Antibody Fv design against a molybdopterin synthase sulfur carrier subunit

The target was the sulfur carrier subunit of molybdopterin synthase from Caldilineaceae, a small protein that helps build the molybdenum cofactor. The sequence used may be one domain of it.

Target sequence: MEVRVRLFATLRQQAGWSQQPLTLPDGATLRDALAEIDRQYPALSIGTRTFYAAVNQEYAKGEQLLRDGDEVAIFPPVSGGGIDERMTRWQDDGTAG

The binder was an antibody Fv, made of a heavy-chain domain (VH) and a light-chain domain (VL). Residues are numbered sequentially along each chain.

Starting design: VH: EVQLVESGGGLVQPGGSLRLSCAASGFTFDRYDMHWVRQAPGKGLEWVAVVIIIYGVTNYADSVKGRFTISADTSKNTAYLQMNSLRAEDTAVYYCSRPLSVDSFYPAYWGQGTLVTVSS VL: DIQMTQSPSSLSASVGDRVTITCRASQDTDGSVAWYQQKPGKAPKLLIYSDSTLQSGVPSRFSGSRSGTDFTLTISSLQPEDFATYYCQQHDIEYLSWTFGQGTKVEIK

The predicted pose of the binder on its target:
């Protein structure tokens, strides 16, 4: 299946693109998509960076099942600057700041 | 001065629809998340929905997911809550709220609220 | 979802009393807590954010503290204008939402 990846803010700047297709196995989850983005675009540091994700403009978590034609958006916790509190708040496995 | 003004509340029958508006002024509208929070008569505060305007991303409480749609029109500095398939338990005063700052998550600015009554 | 359990649900106190309201988070997420005052017919008013930081214009008799997942609002000397319902609130980072406690109604004797 194919999904569309959309990047915002500093992620867009680091990648040099705002939107790209991503091919995934059928039955893939958002977590699978994020892992594949990390493999194809290691400069984005998806595996070590704090971010939010949305599927079709609605906030989603890693277990969200994806379908062909879905849009996966990735964005930082804040748009401009104050990253400390929001960054730590998004991390769900106890990673300290 | 930051101002938020809710409107569009009223009496509606179960299964009906209603659209609330939150007119904003005194700040750069598209820089802030906008939220809806409701309060049933004599009850506590319940978060309903958020729109993260800069990313065009939404989220909803489980109790309203699939029935309510939050949106924003940056040309009008207005957030909306489209409420469909209304139920008696949706009866509440609905507040729109803005965080304290662009990188904050504390509801700090609130409108006066608008009452929605869903009569069974 | 994070649940915020607030206690007591109501209390009665006299002017000048020290009042303590407690809020407990169901999970330790390192998230900060804010406290709100709501008077009948009015929107909530932010008193304290980041556990202990007073909002501008809020009297110094209000204070907040944290111990693990227990958060406390204290009014050091209750005044007649402090008759209200108080709510704690935490940002639920995992669900990108706000969670409120059930509220504590403070009644003046």

Every structure and every gain or loss described here was computed by a prediction model; nothing was tested at the bench.

The site on the target combined a greasy surface with charge. F8, Y52, A54 and F75 lay on strands, Y59, K61 and the P76 to S79 stretch on loops, and R89 and W90 on a helix. In the starting design, CDR-H2 of VH covered much of the greasy part. I52 packed on F75, V57 on A54, Y59 and F75, and Y55 on F8, F75 and P76, while the Y55 side chain also hydrogen-bonded to the backbone of V78. T58 paired backbone to backbone with Q57 and Y59. From CDR-H3, F105 lay on R89. CDR-L3 of VL placed I93 on R89 and W90, L96 on Y52 and Y59, and E94 in a salt bridge with K61. Each mutant below was compared with the template, meaning the best design up to that point.

The first mutant carried three replacements: I to L at position 52 of VH, I to Y at position 93 of VL, and L to P at position 96 of VL. The old residues touched F75, the R89 and W90 pair, and the Y52 and Y59 pair, respectively. The triple variant's engagement with the target was predicted to fade badly, so the starting design remained the template. The model could not settle on a placement for the mutant, which left no new contacts to read. P at position 96 may have disturbed the CDR-L3 backbone, but the three changes cannot be separated.

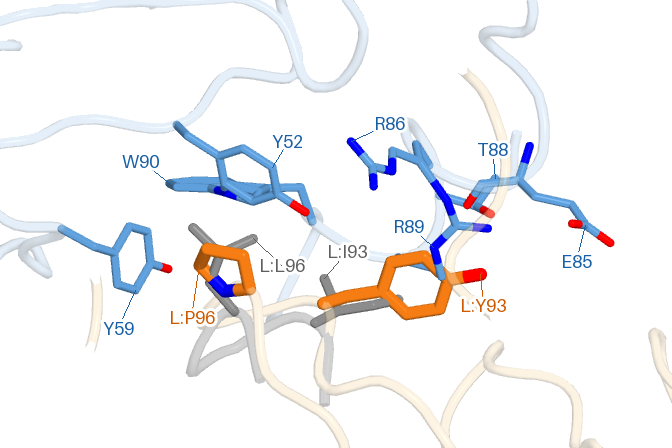
VL I93Y and L96P laid onto the earlier design's pose, with target residues including Y52, Y59, R89 and W90; the old side chains are gray, the new ones orange and the target's blue. These views use one predicted model apiece and draw its polar contacts as dashes; the text goes by what most predictions agree on, which may be fewer bonds.

Next came F to P at position 105 of VH, in CDR-H3, where F had packed on the target's R89. Here the replacement was predicted to raise binding, and the mutant became the new template. P105 itself did little, only grazing G81. The binder shifted, however, and VH I54 and Y55 now packed on V78 and V102 on S79. The benefit may therefore have come from this resettling rather than from P105's own contacts.

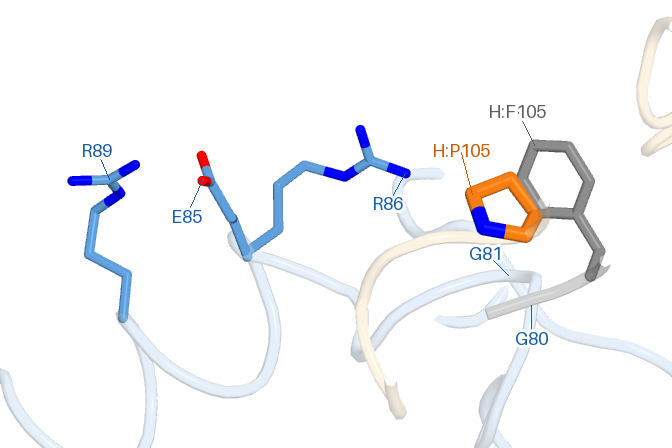
VH F105P near target residues G80, G81, E85, R86 and R89.

The third mutant changed L to D at position 96 of VL. L96 sat in CDR-L3 against the rings of Y52 and Y59. The L to D substitution was predicted to reduce affinity for the target by a wide margin, and the template stood. No reliable placement emerged, so the new side chain's surroundings are unknown. A likely reason is that D put a negative charge where a greasy side chain had met two aromatic rings.

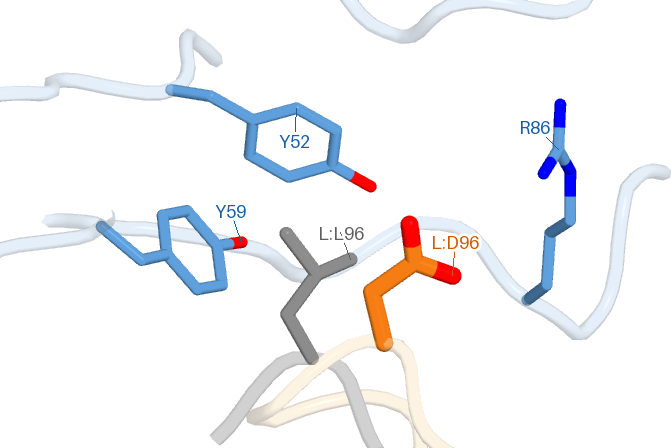
VL L96D near target residues Y52, Y59 and R86.

Three replacements were then made together: Y to K at position 55 of VH, P to G at position 105 of VH, and L to V at position 96 of VL. Y55 had packed on F8, F75 and V78, P105 had only brushed G81, and L96 had covered Y52 and Y59. Should this trio be adopted, the model expected the target to be held much more weakly, and the template was kept. Again the predicted complex was too uncertain to interpret. K at position 55 would bring a charge to a greasy pocket, a plausible cost, though the blame cannot be assigned to one change.

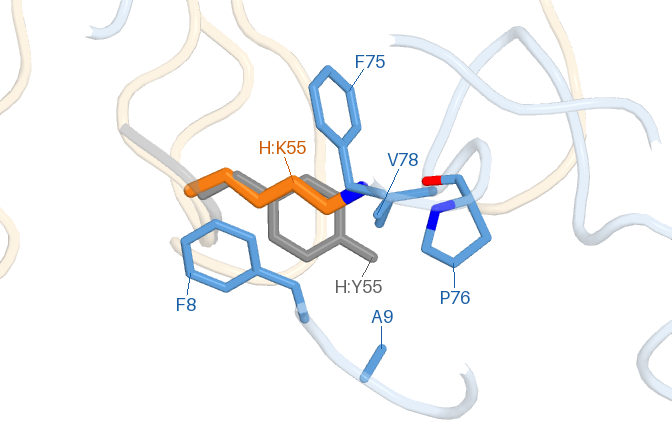
VH Y55K laid onto the earlier design's pose, with target residues F8, A9, F75, P76 and V78.

At position 59 of VH, N was replaced by A. N59 belonged to CDR-H2 and packed on the target's Y59. For this variant the predicted affinity change was a loss, and the template did not move. A59 still lay against Y59, and the backbone of VL I93 gained a hydrogen bond to Y52. Against that, VH I54 lost V78, VH V102 lost S79 and VL E94 lost its packing on K61. The smaller, nonpolar A probably held the loop less well in place.

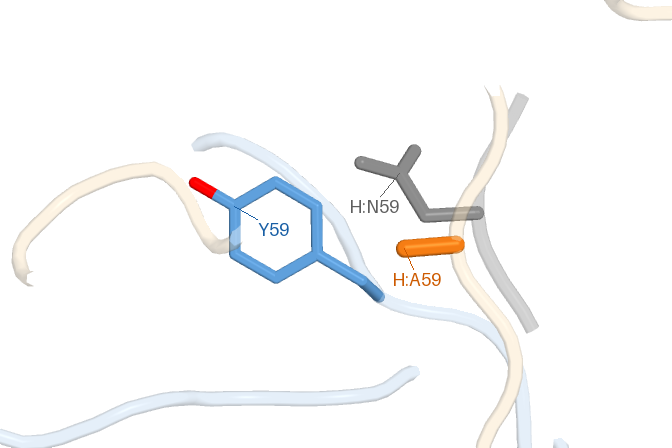
VH N59A beside target residue Y59.

The following mutant had D to L at position 33 of VH, in CDR-H1, where D had made no steady contact with the target. The D to L variant's engagement was predicted to fade, and the template was retained. L33 did reach the target, packing on G81, while VH I54 moved onto I83 and VL Y95 onto K61. The price was VH I54's contact with V78 and V102's with S79. It seems that one added greasy contact did not repay the shift it accompanied.

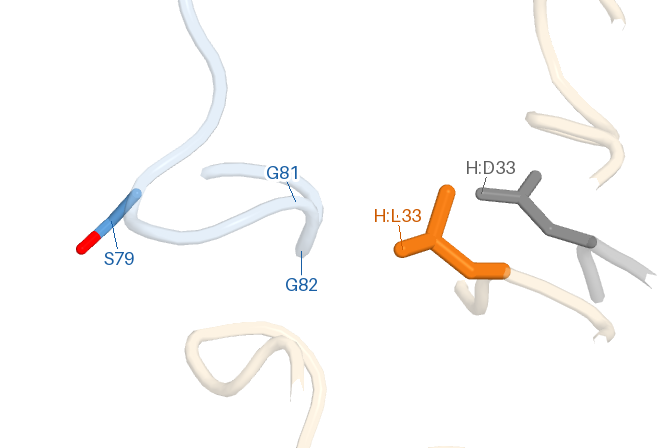
VH D33L near target residues S79, G81 and G82.

In CDR-L3, Y to E was made at position 95 of VL. Y95 had only skimmed the target's Y59. Here the replacement was predicted to raise binding, and the template now carried E95. The new side chain packed on K61 and formed a salt bridge with it, while neighboring E94 gave up its own packing there. The backbone of I93 also gained a hydrogen bond to Y52. Opposite charge is the simplest explanation: K61 was a basic residue within reach of an acid.

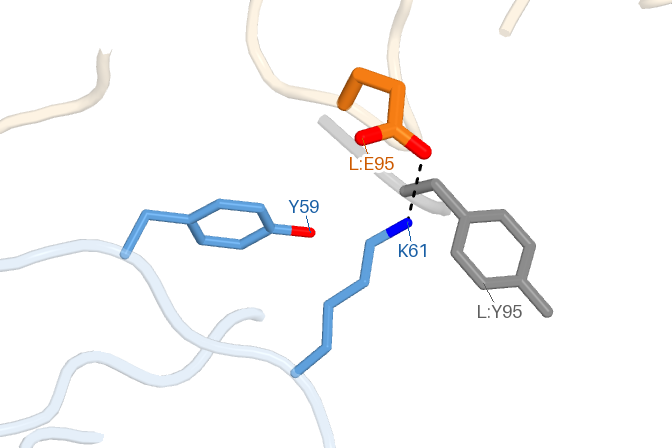
VL Y95E near target residues Y59 and K61.

Another triple mutant combined P to W at position 105 of VH, S to T at position 52 of VL, and H to Y at position 91 of VL. None of the three old residues held a steady contact with the target. The combined substitution was predicted to enhance affinity for the target, and all three changes passed into the template. W105 packed on I83 and D84, whereas T52 and Y91 still touched nothing steadily. Elsewhere, the VH Y55 side chain hydrogen-bonded to the backbone of P76, and V102 packed on V78. The large aromatic surface of W105 is the likeliest contributor, but no mutant tested it alone.

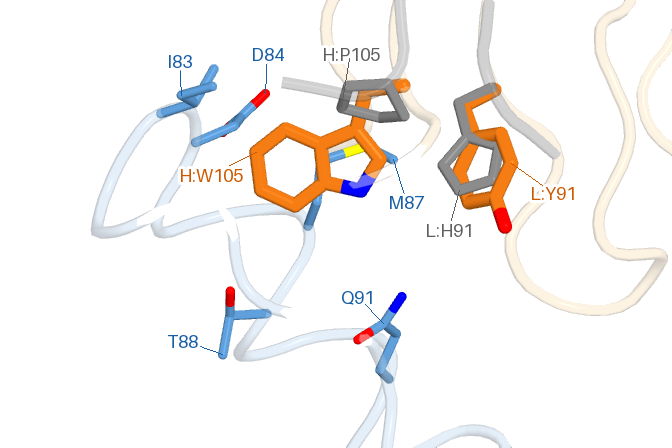
VH P105W and VL H91Y, with the old binder laid onto the new pose, near target residues I83, D84, M87, T88 and Q91.

D to I at position 103 of VH came next. D103, in CDR-H3, had lightly touched V78, S79 and G80. Should I be adopted there, the prediction was that the target would be held far more weakly, so D103 stayed. I103 packed on F8 and Q57, but in a different binding pose altogether. Trading an acid for a greasy side chain may have drawn CDR-H3 toward F8 and cost the original arrangement.

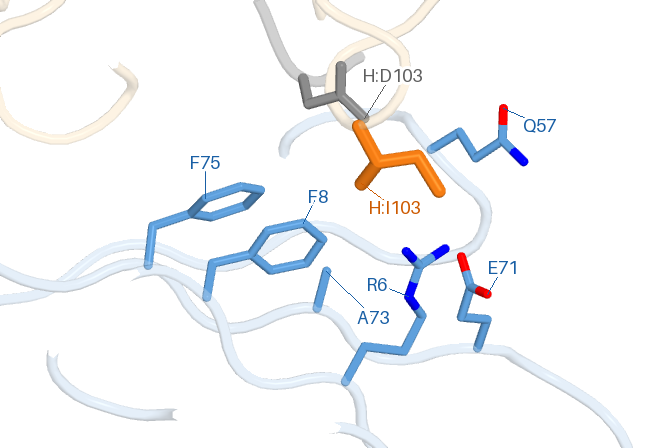
VH D103I, with the old binder laid onto the new pose, near target residues R6, F8, Q57, E71, A73 and F75.

S to N at position 101 of VH was a milder change, since S101 had just grazed G80. For this variant the predicted affinity was close to parity, and the template was left as it was. N101 made no steady contact. Both residues are polar and neither had a real hold on the target, which fits the flat result.

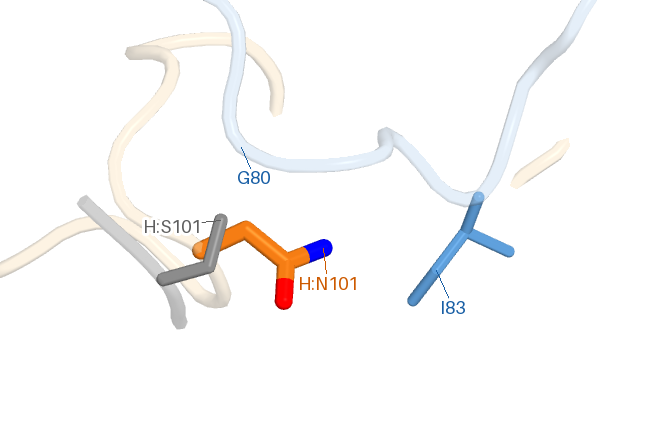
VH S101N near target residues G80 and I83.

The next mutant joined Y to H at position 55 of VH, N to D at position 59 of VH, and Y to F at position 91 of VL. Y55 packed on F8, F75 and V78 and its side chain hydrogen-bonded to the backbone of P76; N59 packed on Y59; Y91 had no steady contact. The variant's engagement was predicted to fade sharply, and none of the changes was kept. The model gave no dependable arrangement. H is smaller and more polar than Y, which may have suited the greasy pocket poorly, but D59 could have contributed as well.

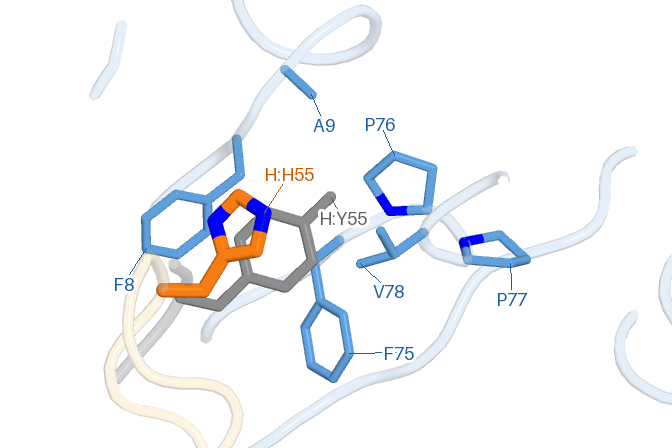
VH Y55H laid onto the earlier design's pose, with target residues including F8, F75, P76 and V78.

Y to R at position 106 of VH altered a CDR-H3 residue that had no steady contact. Here the replacement was predicted to lower binding, and Y106 remained. R106 made a salt bridge with D84, and W105 added packing on V78, while V102 lost its own packing there. These contacts do not account for the loss. They do show that a new salt bridge is no guarantee of a better prediction.

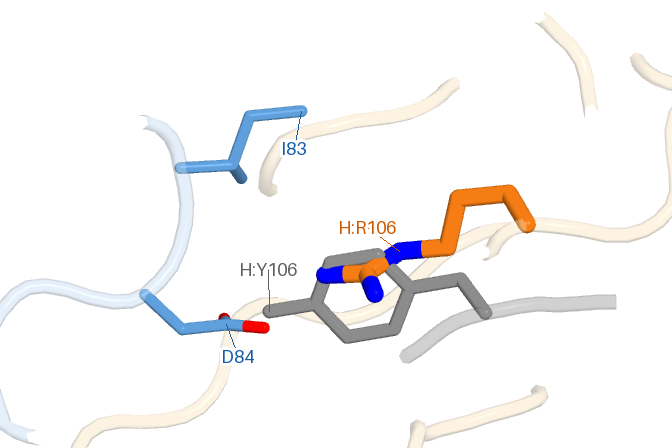
VH Y106R near target residues I83 and D84.

G to E was then tried at position 56 of VH, at the CDR-H2 turn, where G56 brushed Q57. The G to E substitution was predicted to reduce affinity for the target severely, and G56 was kept. E56 found a salt bridge with R6, and W105 packed on V78, but I54 and V102 both came off V78. The bulk of E, set where G had no side chain at all, probably displaced the loop.

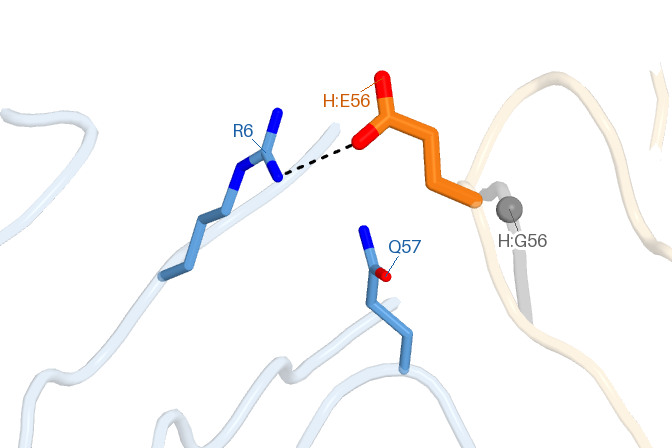
VH G56E near target residues R6 and Q57.

Three VL replacements followed: D to E at position 30, G to R at position 31, and E to L at position 95. D30 packed on R86 and made a salt bridge with R89, G31 had no steady contact, and E95 held K61 through a salt bridge. Should these be adopted together, the target was expected to be held much more weakly, and the template was unchanged. E30 lost its steady contacts, R31 only grazed I83, D84 and T88, and L95 merely touched Y59. The loss of both salt bridges is a reasonable explanation, although the separate contributions are unknown.

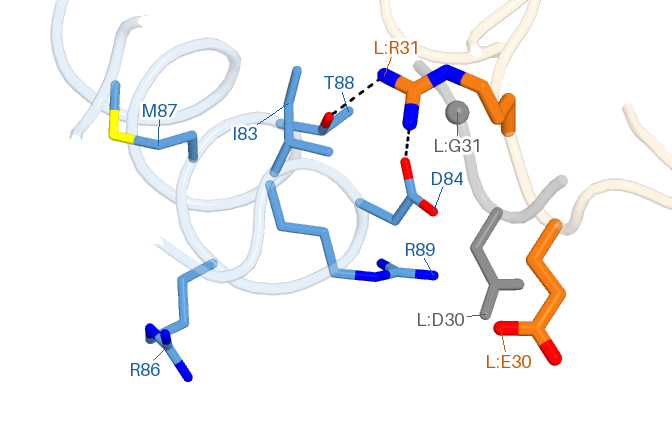
VL D30E and G31R near target residues I83, D84, R86, M87, T88 and R89.

Position 55 of VH was revisited with Y to F, a change that removes only the hydroxyl. Y55 was packing on F8, F75 and V78 and hydrogen-bonding through its side chain to the backbone of P76. For this variant the predicted affinity change was a large loss, so Y55 was retained. F55 still packed on F8 and F75, and also on A9 and P76, but I54 and V102 lost V78. Without the hydroxyl, F could not make the side-chain hydrogen bond, which suggests that greasy contact alone was insufficient.

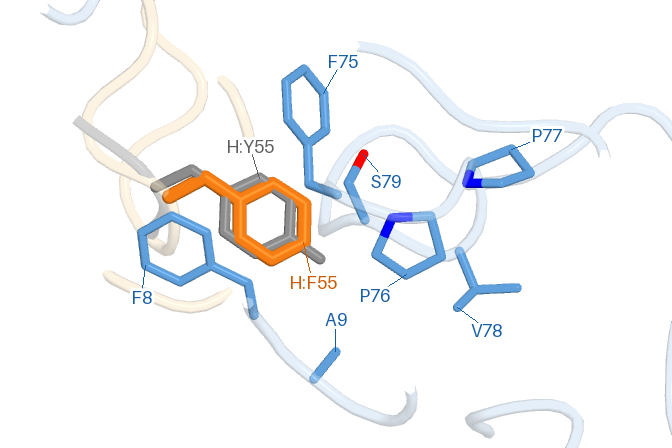
VH Y55F near target residues including F8, A9, F75, P76 and V78.

The same Y55, with the same contacts, was next replaced by W. The Y to W variant's engagement was predicted to fade heavily, and the template held. W55 packed on Y52, A53, Y59 and M87, in a different pose. W is aromatic too, but larger, and probably did not fit the space that Y had filled between F8 and F75.

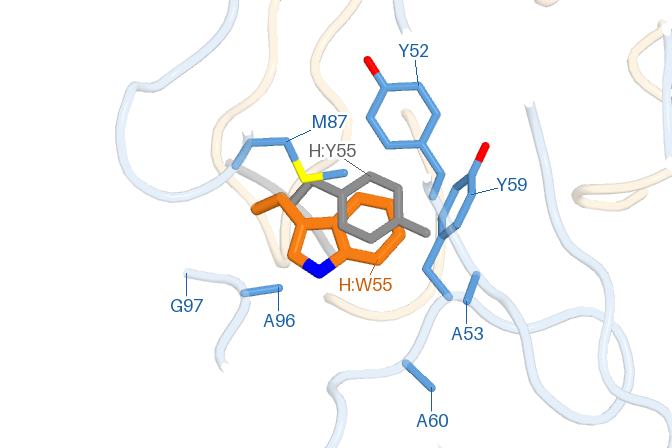
VH Y55W, with the old binder laid onto the new pose, near target residues including Y52, A53, Y59 and M87.

The last mutant combined I to F at position 54 of VH, W to Y at position 105 of VH, and Y to P at position 91 of VL. I54 packed on V78, W105 on I83 and D84, and Y91 on nothing steadily. Here the trio was predicted to lower binding greatly, and it was not adopted. F54 only skimmed G80. The Y105 side chain hydrogen-bonded to the backbone of P77, P91 had no steady contact, and V102 left V78, though I52 regained F75. Lost packing by I54 and W105 may explain the drop, but the changes were not separated.

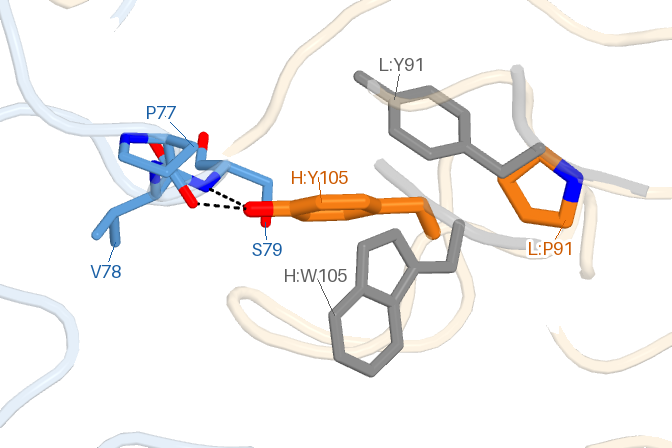
VH W105Y and VL Y91P, with the old binder laid onto the new pose, near target residues P77, V78 and S79.

The overall best was therefore the template that came out of the W105, T52 and Y91 mutant. It differed from the start by F to W at position 105 of VH and by S to T at position 52, H to Y at position 91 and Y to E at position 95 of VL. Its predicted improvement over the start was large, and its modelled interface was confident.

Final design: VH: EVQLVESGGGLVQPGGSLRLSCAASGFTFDRYDMHWVRQAPGKGLEWVAVVIIIYGVTNYADSVKGRFTISADTSKNTAYLQMNSLRAEDTAVYYCSRPLSVDSWYPAYWGQGTLVTVSS VL: DIQMTQSPSSLSASVGDRVTITCRASQDTDGSVAWYQQKPGKAPKLLIYSDTTLQSGVPSRFSGSRSGTDFTLTISSLQPEDFATYYCQQYDIEELSWTFGQGTKVEIK

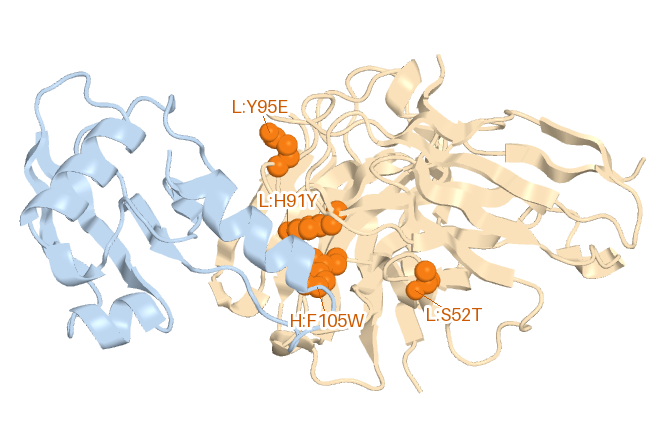
The whole final complex, with the target pale blue, the binder pale orange, and the side chains that differ from the start shown as orange spheres.

What does this target want from a binder? The predictions favor Y at position 55 of VH above all. It offers an aromatic ring to F8, F75 and V78 and a side-chain hydrogen bond to the backbone of P76. F and W each failed there alone, and K and H failed in combinations. Around it, they favor keeping N59 against the target's Y59 and leaving G56 without a side chain. I54 and V102 packed on V78 in the final design, and several weaker mutants lost one or both of those contacts.

In CDR-H3, a broad aromatic at position 105 looks useful against I83 and D84, though W arrived with two other changes, and P had already improved on F. D103 is best left alone, while position 101 tolerated S or N.

On the VL side, the predictions favor an acid at position 95 to meet K61, and they support keeping D30 near R86 and R89, with less certainty because its replacement was tested only in company. Position 96 calls for a greasy side chain against Y52 and Y59: D failed alone, and P and V failed within combinations. One point to watch is VL R66, which sits close to the target's R86 with like charge and was never varied.

The things to avoid are charge in the greasy pocket, bulk at the CDR-H2 turn, and new contacts bought by shifting the whole binder. L33, R106 and E56 each gained a contact and were still predicted to bind less well.